The target was a transcriptional regulator from Alphaproteobacteria.

Target sequence: MNTAPPILDAIFHQPVRTRLSLLLYRGEPSFSQLKALLSITDGNLDAHLKKLGAVGYLHSRMVIEGRPHTVYCLSESGAAAFREYLDCLEAMCATASSQKLTDP

Starting minibinder sequence: MSEAAKIVIRFLEKHGPDSPEVKKIIEMLRKNPGLSPRKAILILLLGLDVLQEIYYGDAEEEEEIEEADKIQEKIGDDFVKAFYEIAALLQ

Predicted starting complex, target first:
């Protein structure tokens, strides 16, 4: 595992889903919070949430805070997979940033 | 032409040969025969960004996103391979 090239997980390495997954990893945002933070349409957000749900990476629950609404986070397996994705990115950055990158 | 530049060109020709933006990057690489591996990695990252913009542009609906996801999976595998091939030249 130590020197094998990582595989960029296509579930997470997608322009919208990278940012979406980070927000879900760090908290439990509502649909409206996600839409506002990502600046995307309802349909686009729903499609990406469906993709995460289909692979088992999404957890949701209803909360009551004034009105009933749904909050989202990564499932246990989703959080583990996202951590591994972040680790893969860190390994690539470490490789590219080694002291051997001295050429202009 | 440097070995690093050849790796980037091979990647770009496989995934985006018809794009005007990609063609300009390939032309620049061919005109720079002494391209260092460090600079090649930066150009590879630029190329990936351009390809993602091509395939995800304004993909809004589920089917558009699903189709682009399939393409991105193939691009991502090849990108990582190209990245580490160039990185090996830094050793």
């Amino acid at each position: 595992m130590n020197t094998a090239p990582p595989i960029l997980d296509a579930i997470f390495h997608q322009p919208v889903r990278t940012r979406l997954s980070l927000l879900l990893y760090r908290g439990e945002p509502s649909f409206s919070q996600l839409k506002a933070l990502l600046s995307i349409t309802d349909g686009n957000l729903d499609a990406h949430l469906k993709k995460l749900g289909a692979v088992g990476y999404l957890h949701s629950r209803m909360v009551i805070e004034g009105r009933p609404h749904t909050v989202y986070c990564l499932s246990e397996s989703g959080a583990a997979a996202f951590r591994e994705y972040l680790d893969c990115l860190e390994a690539m950055c470490a490789t590219a940033s080694s002291q051997k990158l001295t050429d202009p | 032409m440097s070995e690093a530049a050849k790796i980037v060109i091979r990647f770009l020709e496989k995934h985006g040969p018809d794009s005007p933006e990609v063609k300009k990057i390939i032309e620049m690489l061919r005109k720079n025969p002494g391209l260092s591996p460090r600079k090649a990695i930066l150009i590879l990252l630029l190329g990936l960004d351009v390809l993602q913009e091509i395939y995800y542009g304004d993909a809004e609906e589920e089917e558009e996103i699903e189709e682009a996801d399939k393409i991105q999976e193939k691009i991502g595998d090849d990108f990582v391979k190209a990245f580490y091939e160039i990185a090996a030249l830094l050793q």

All structures and outcomes here were computed by a model, not measured in experiments.

Round 1 made E62D in the binder's fourth helix, where Glu62 grazed target Ala47 and Lys50. After E62D, the binder was predicted to bind more loosely than the starting design, which remained the current lead. The variant could not be placed reliably. Possibly the shorter aspartate held its charge too far from that lysine.

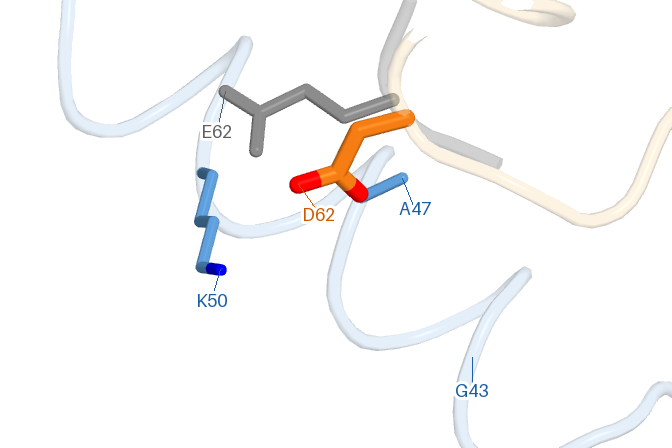
E62D with target Gly43, Ala47 and Lys50; close-ups show the old side chain gray, the new one orange and target residues blue. These views use one predicted model apiece and draw its polar contacts as dashes; the text counts only contacts that most of the models share.

Round 2 tried D69S+A87F in the same helix. Binder Asp69 formed salt bridges with target Arg17 and Lys51, while Ala87 brushed target Thr95. All told, the variant was computed to bind more weakly, and its pose was uncertain. Losing the charge pairs was a plausible cause, though the bulky phenylalanine could also have contributed.

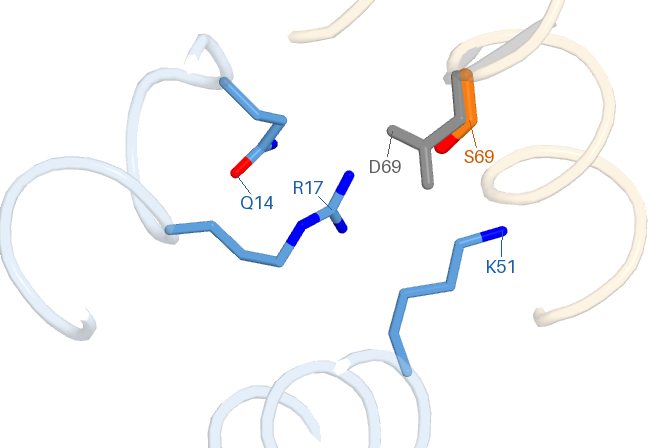
D69S laid onto the earlier design's pose, with target Gln14, Arg17 and Lys51.

Round 3 exchanged two aromatics with F83Y+Y84F. Both original rings rested against target Met92 and Thr95, and binder Tyr84 also reached target Pro5. The model said the pair left binding about the same, and it was not kept. Binder Tyr83 hydrogen-bonded to target Thr95 and met Pro6 and Met92, while binder Phe84 touched only that proline. Binder Arg38 and Ile41 picked up target Ala96. Gains and losses may have cancelled.

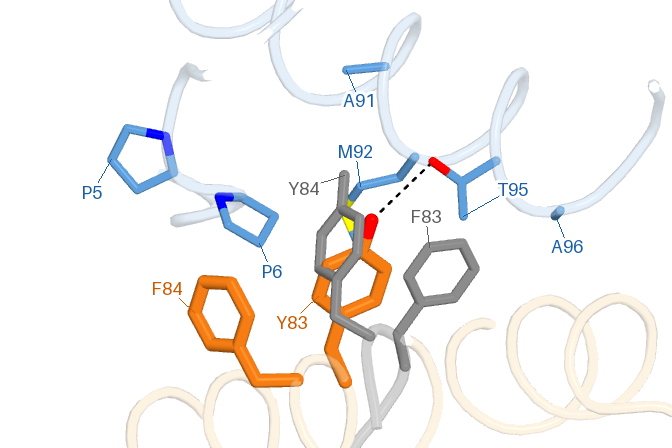
F83Y+Y84F with target Pro5, Pro6, Met92 and Thr95.

Round 4 made E60L in a binder loop, where Glu60 hydrogen-bonded to target Thr41 and, through its backbone, to target Asn44. For this variant, predicted binding deteriorated. No dependable pose emerged, but leucine's side chain cannot hydrogen-bond and probably suited this polar patch less well.

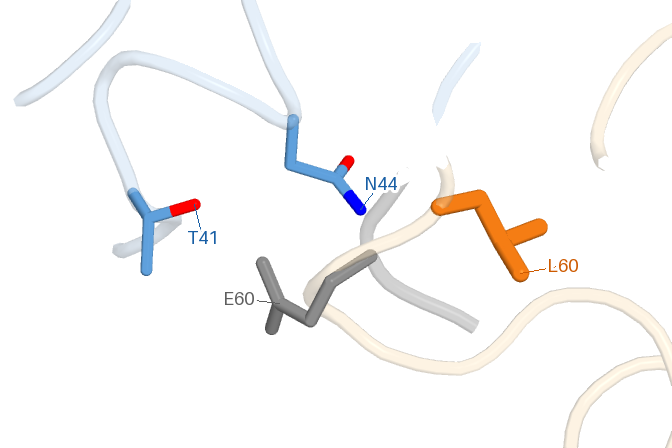
E60L with target Thr41 and Asn44.

Round 5 tested E62K, reversing the charge of the binder glutamate near target Ala47 and Lys50. With E62K made, binding was expected to be poorer. The geometry was unresolved, though repulsion between the two lysines would fit. Together with E62D, this suggested that both length and charge mattered.

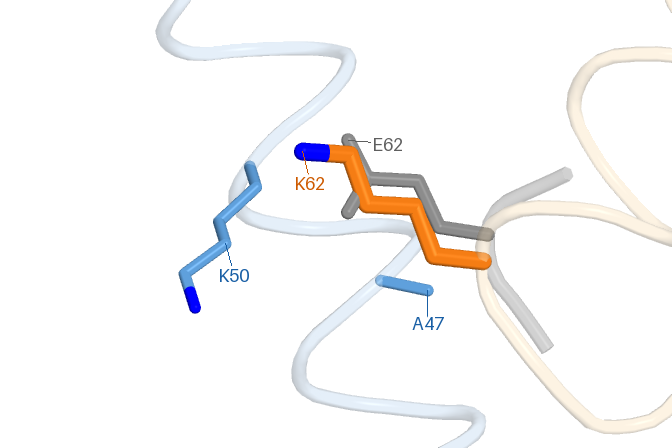
E62K with target Ala47 and Lys50.

Round 6 made Y56S in the binder's third helix, where Tyr56 lay against target Gln14 and Pro15. After Y56S, the modelled binder held on more loosely and had no clear placement. Serine was presumably too small to replace a ring lying against proline.

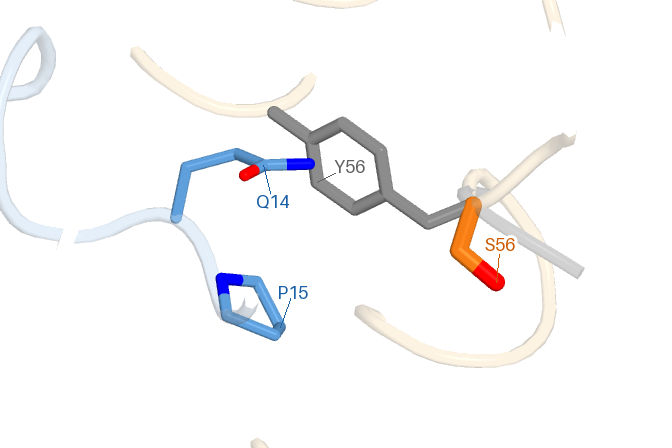
Y56S with target Gln14 and Pro15.

Round 7 applied Q91K to the binder's last residue, which had no consistent target contact. All told, the variant was predicted to bind no differently and was set aside. Its pose was uncertain, but the result fitted a position outside the interface.

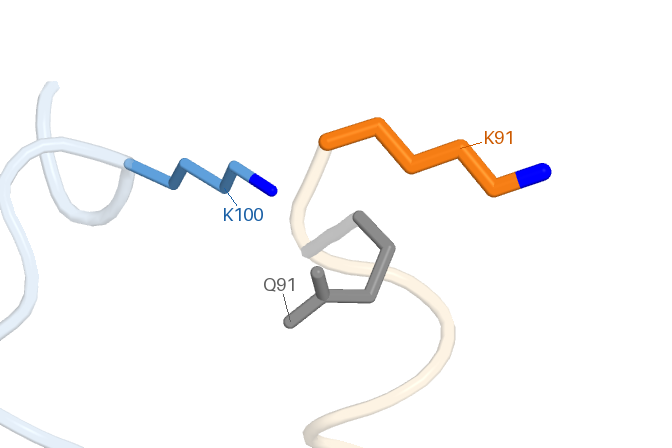
Q91K laid onto the earlier design's pose, with target Lys100.

Round 8 combined L48I+Y56F. Binder Leu48 skimmed target His13, and Tyr56 covered target Gln14 and Pro15. The model said the pair weakened the interface, and it offered no trustworthy pose. Either the lost hydroxyl or isoleucine's branching near the helix backbone could have been responsible.

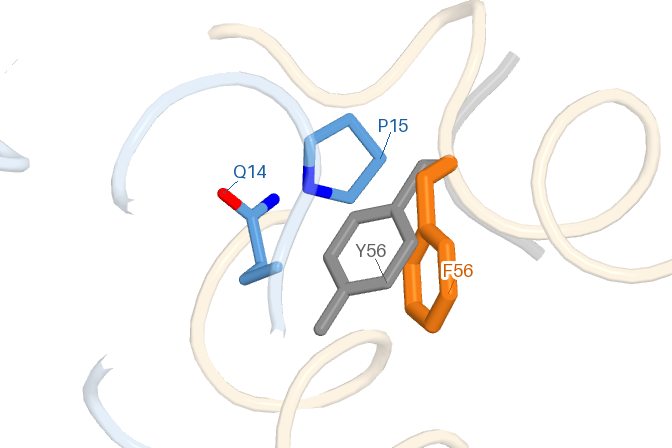
Y56F with target Gln14 and Pro15.

Round 9 made F79A, where binder Phe79 sat against target Leu8 and Met92. For this variant, computed binding persisted roughly unchanged, and the current lead stood. Binder Ala79 only grazed the methionine. Elsewhere, binder Arg38 gained a hydrogen bond to target Ser98, and binder Ile41 met target Thr95 and Ala96, perhaps compensating for the ring.

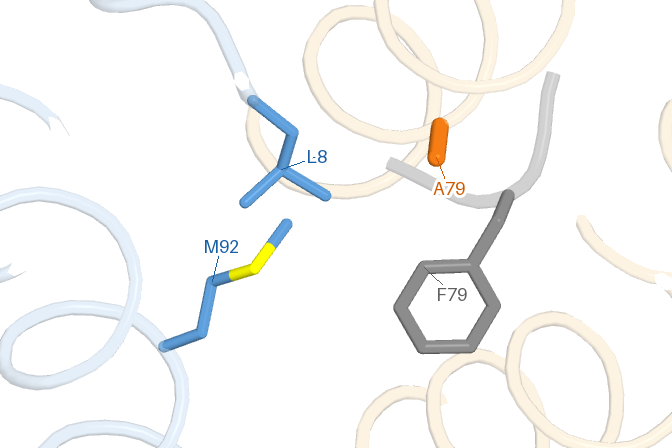
F79A with target Leu8 and Met92.

Round 10 tried Q72K+L90K. Binder Gln72 hydrogen-bonded to the backbone of target His13, while binder Leu90 had no regular partner on the target. With both lysines in place, binding was predicted to be poorer. Lacking a reliable pose, the loss could not be traced to either mutation.

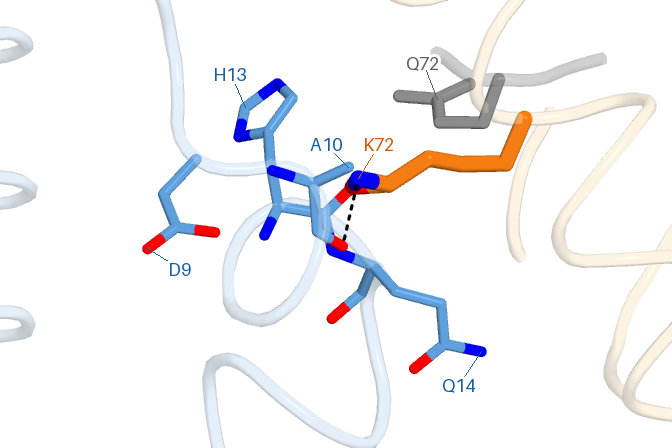
Q72K with target Asp9, Ala10, His13 and Gln14.

Round 11 paired R38Q+D69S. Binder Arg38 leaned on target Asp103, and binder Asp69 bridged target Arg17 and Lys51. After these mutations, the binder was expected to bind more loosely, and its placement was doubtful. As in round 2, the missing salt bridges were a candidate explanation.

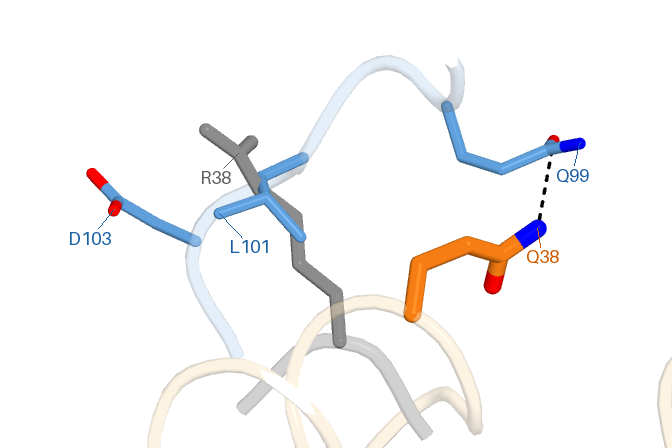
R38Q with target Gln99, Leu101 and Asp103.

Round 12 tested R38Q alone, replacing the binder arginine beside target Asp103. All told, the variant bound no differently in the model and was not adopted. Although no firm pose emerged, the arginine seemed dispensable, which pointed to D69S as the costly half of round 11.

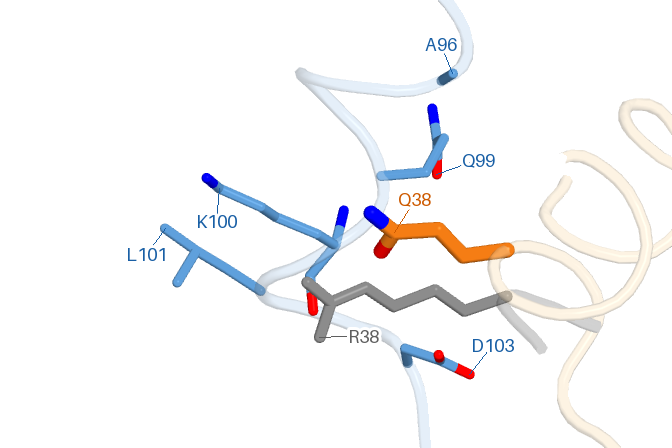
R38Q with target Ala96, Lys100 and Asp103.

Round 13 made E60R+D69Y, replacing binder Glu60, partner of target Thr41 and Asn44, and binder Asp69, partner of target Arg17 and Lys51. The model said this weakened the interface, and the new contacts were unresolved. Removing both acids probably cost polar interactions, though their shares could not be separated.

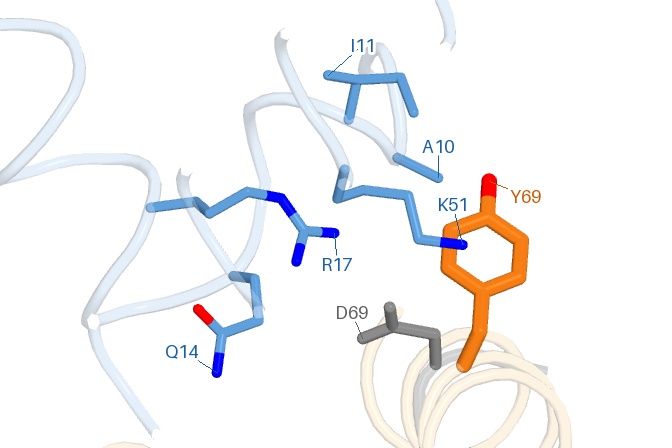
D69Y with target Gln14, Arg17 and Lys51.

Round 14 tried Q91E at the binder's terminus, where Gln91 made no lasting target contact. For this variant, predicted binding stayed about level, leaving the starting design as the current lead. The pose was again uncertain, but the position appeared indifferent to either charge.

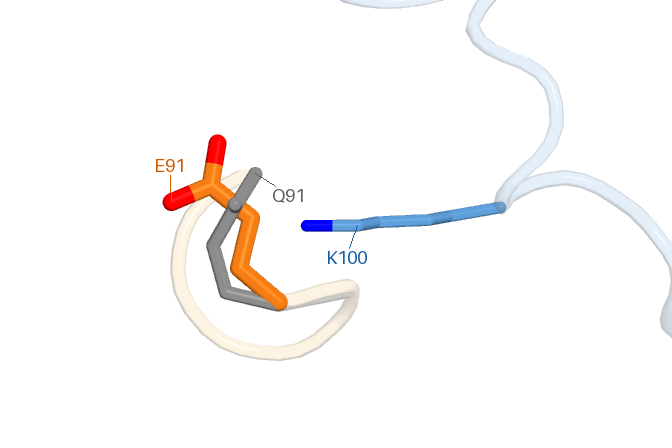
Q91E laid onto the earlier design's pose, with target Lys100.

Round 15 made V80N in the binder's fourth helix, where Val80 touched target loop residues Pro6 and Leu8. With V80N made, binding was predicted to be better, and the variant became the current lead. Binder Asn80 lay against target Ile7 and hydrogen-bonded to the backbone of target Leu8. Binder Tyr84 gained a hydrogen bond to the target's Pro6 backbone, and binder Arg38 and Ile41 met target Ala96, while binder Glu66 lost its salt bridge to target Lys51. Loops often leave backbone groups unpaired, which may explain why an amide outdid valine.

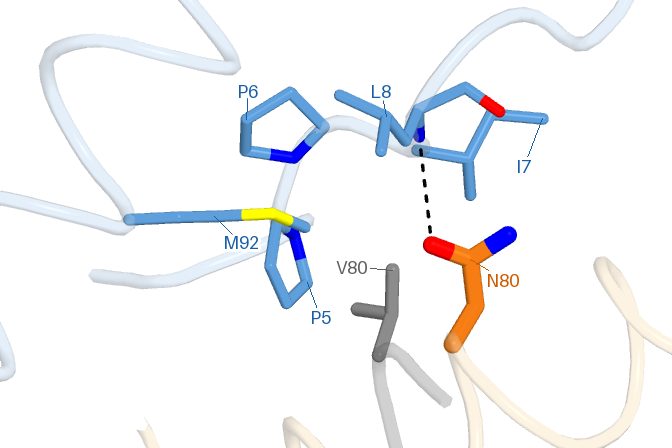
V80N with target Pro6, Ile7 and Leu8.

Round 16 added L90H to the V80N design, in which binder Leu90 just reached target Thr95. After L90H, the binder was computed to bind more loosely, and the mutation was dropped. Yet His90 hydrogen-bonded to the target's Thr95 backbone and Ser98 and touched its Gln99, and binder Gln72 bonded to the target's His13 backbone. These contacts did not explain the decline.

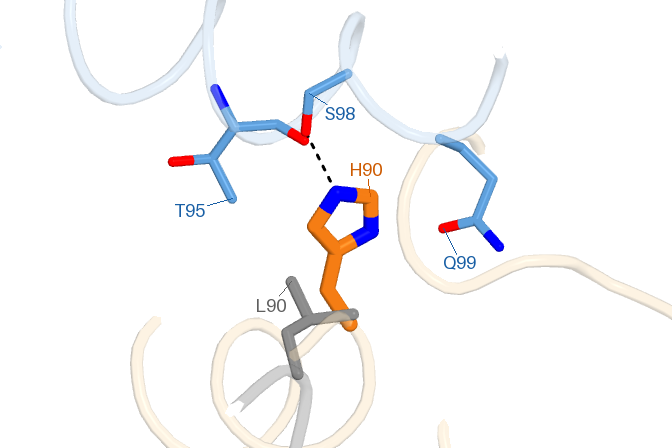
L90H with target Thr95, Ser98 and Gln99.

Round 17 made L45F in the binder's third helix, where Leu45 had no persistent target contact. All told, the variant was predicted to bind more strongly and became the current lead, carrying V80N+L45F. Binder Phe45 settled against target Leu89 and Met92, and the bond from binder Gln72 to the target's His13 backbone appeared here too. The larger ring probably reached a hydrophobic surface that leucine could not.

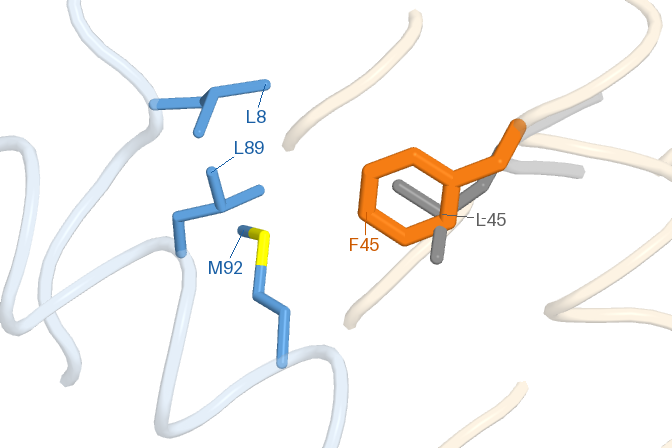
L45F with target Leu8, Leu89 and Met92.

Round 18 tried Q72N+F83Y. Binder Gln72 bonded to the target's His13 backbone, and binder Phe83 rested on target Met92 and Thr95. The model said the pair greatly strengthened the interface, making this the current lead. Binder Tyr83 kept the methionine contact and hydrogen-bonded to the threonine, while binder Asn72 only brushed target Ala10, His13 and Gln14.

Elsewhere, binder Phe45 reached target Leu8, binder Lys39 met target Pro104, and binder Glu62 came near the like-charged target Asp46. The backbone bond from binder Glu60 to target Asn44 disappeared, as did the bridge from binder Asp69 to target Lys51. The new hydroxyl may have helped, but it had formed the same bond in round 3 without a net gain, so neither mutation could be credited alone.

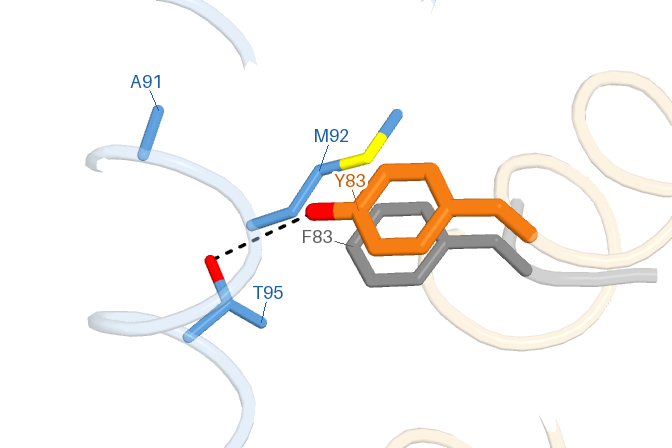
F83Y with target Ala91, Met92 and Thr95.

The best design overall carried L45F+Q72N+V80N+F83Y. It was predicted to bind far better than the start, with a confidently modelled interface.

Final sequence: MSEAAKIVIRFLEKHGPDSPEVKKIIEMLRKNPGLSPRKAILILFLGLDVLQEIYYGDAEEEEEIEEADKINEKIGDDFNKAYYEIAALLQ

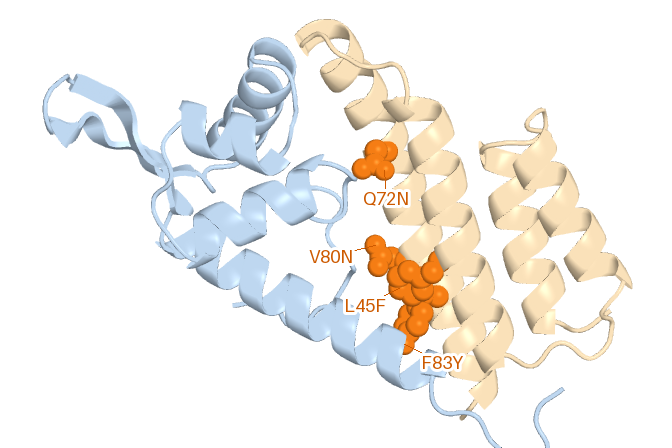
The final complex, with the target pale blue, the binder pale orange and side chains that differ from the start as orange spheres.

The predictions favored a binder whose third and fourth helices combined aromatic packing with well-placed hydrogen bonds. That meant a ring at binder position 45 against target Leu8, Leu89 and Met92, and an amide at 80 and a tyrosine at 84 bonding to the backbone of the target's N-terminal loop. Tyrosine at binder position 83, bonded to target Thr95, was favored together with asparagine at 72. The results also supported keeping binder Tyr56 against target Gln14 and Pro15, binder Asp69 opposite target Arg17, and binder Glu62, which ended in a salt bridge with target Lys50.

The predictions disfavored shrinking binder Tyr56 to serine, shortening Glu62 or reversing its charge, and placing leucine at 60 or histidine at 90. Every variant lacking binder Asp69 also fared worse, although each carried a second mutation. Binder positions 38, 79 and 91 tolerated the substitutions tried, and extra contacts alone did not ensure better predicted binding.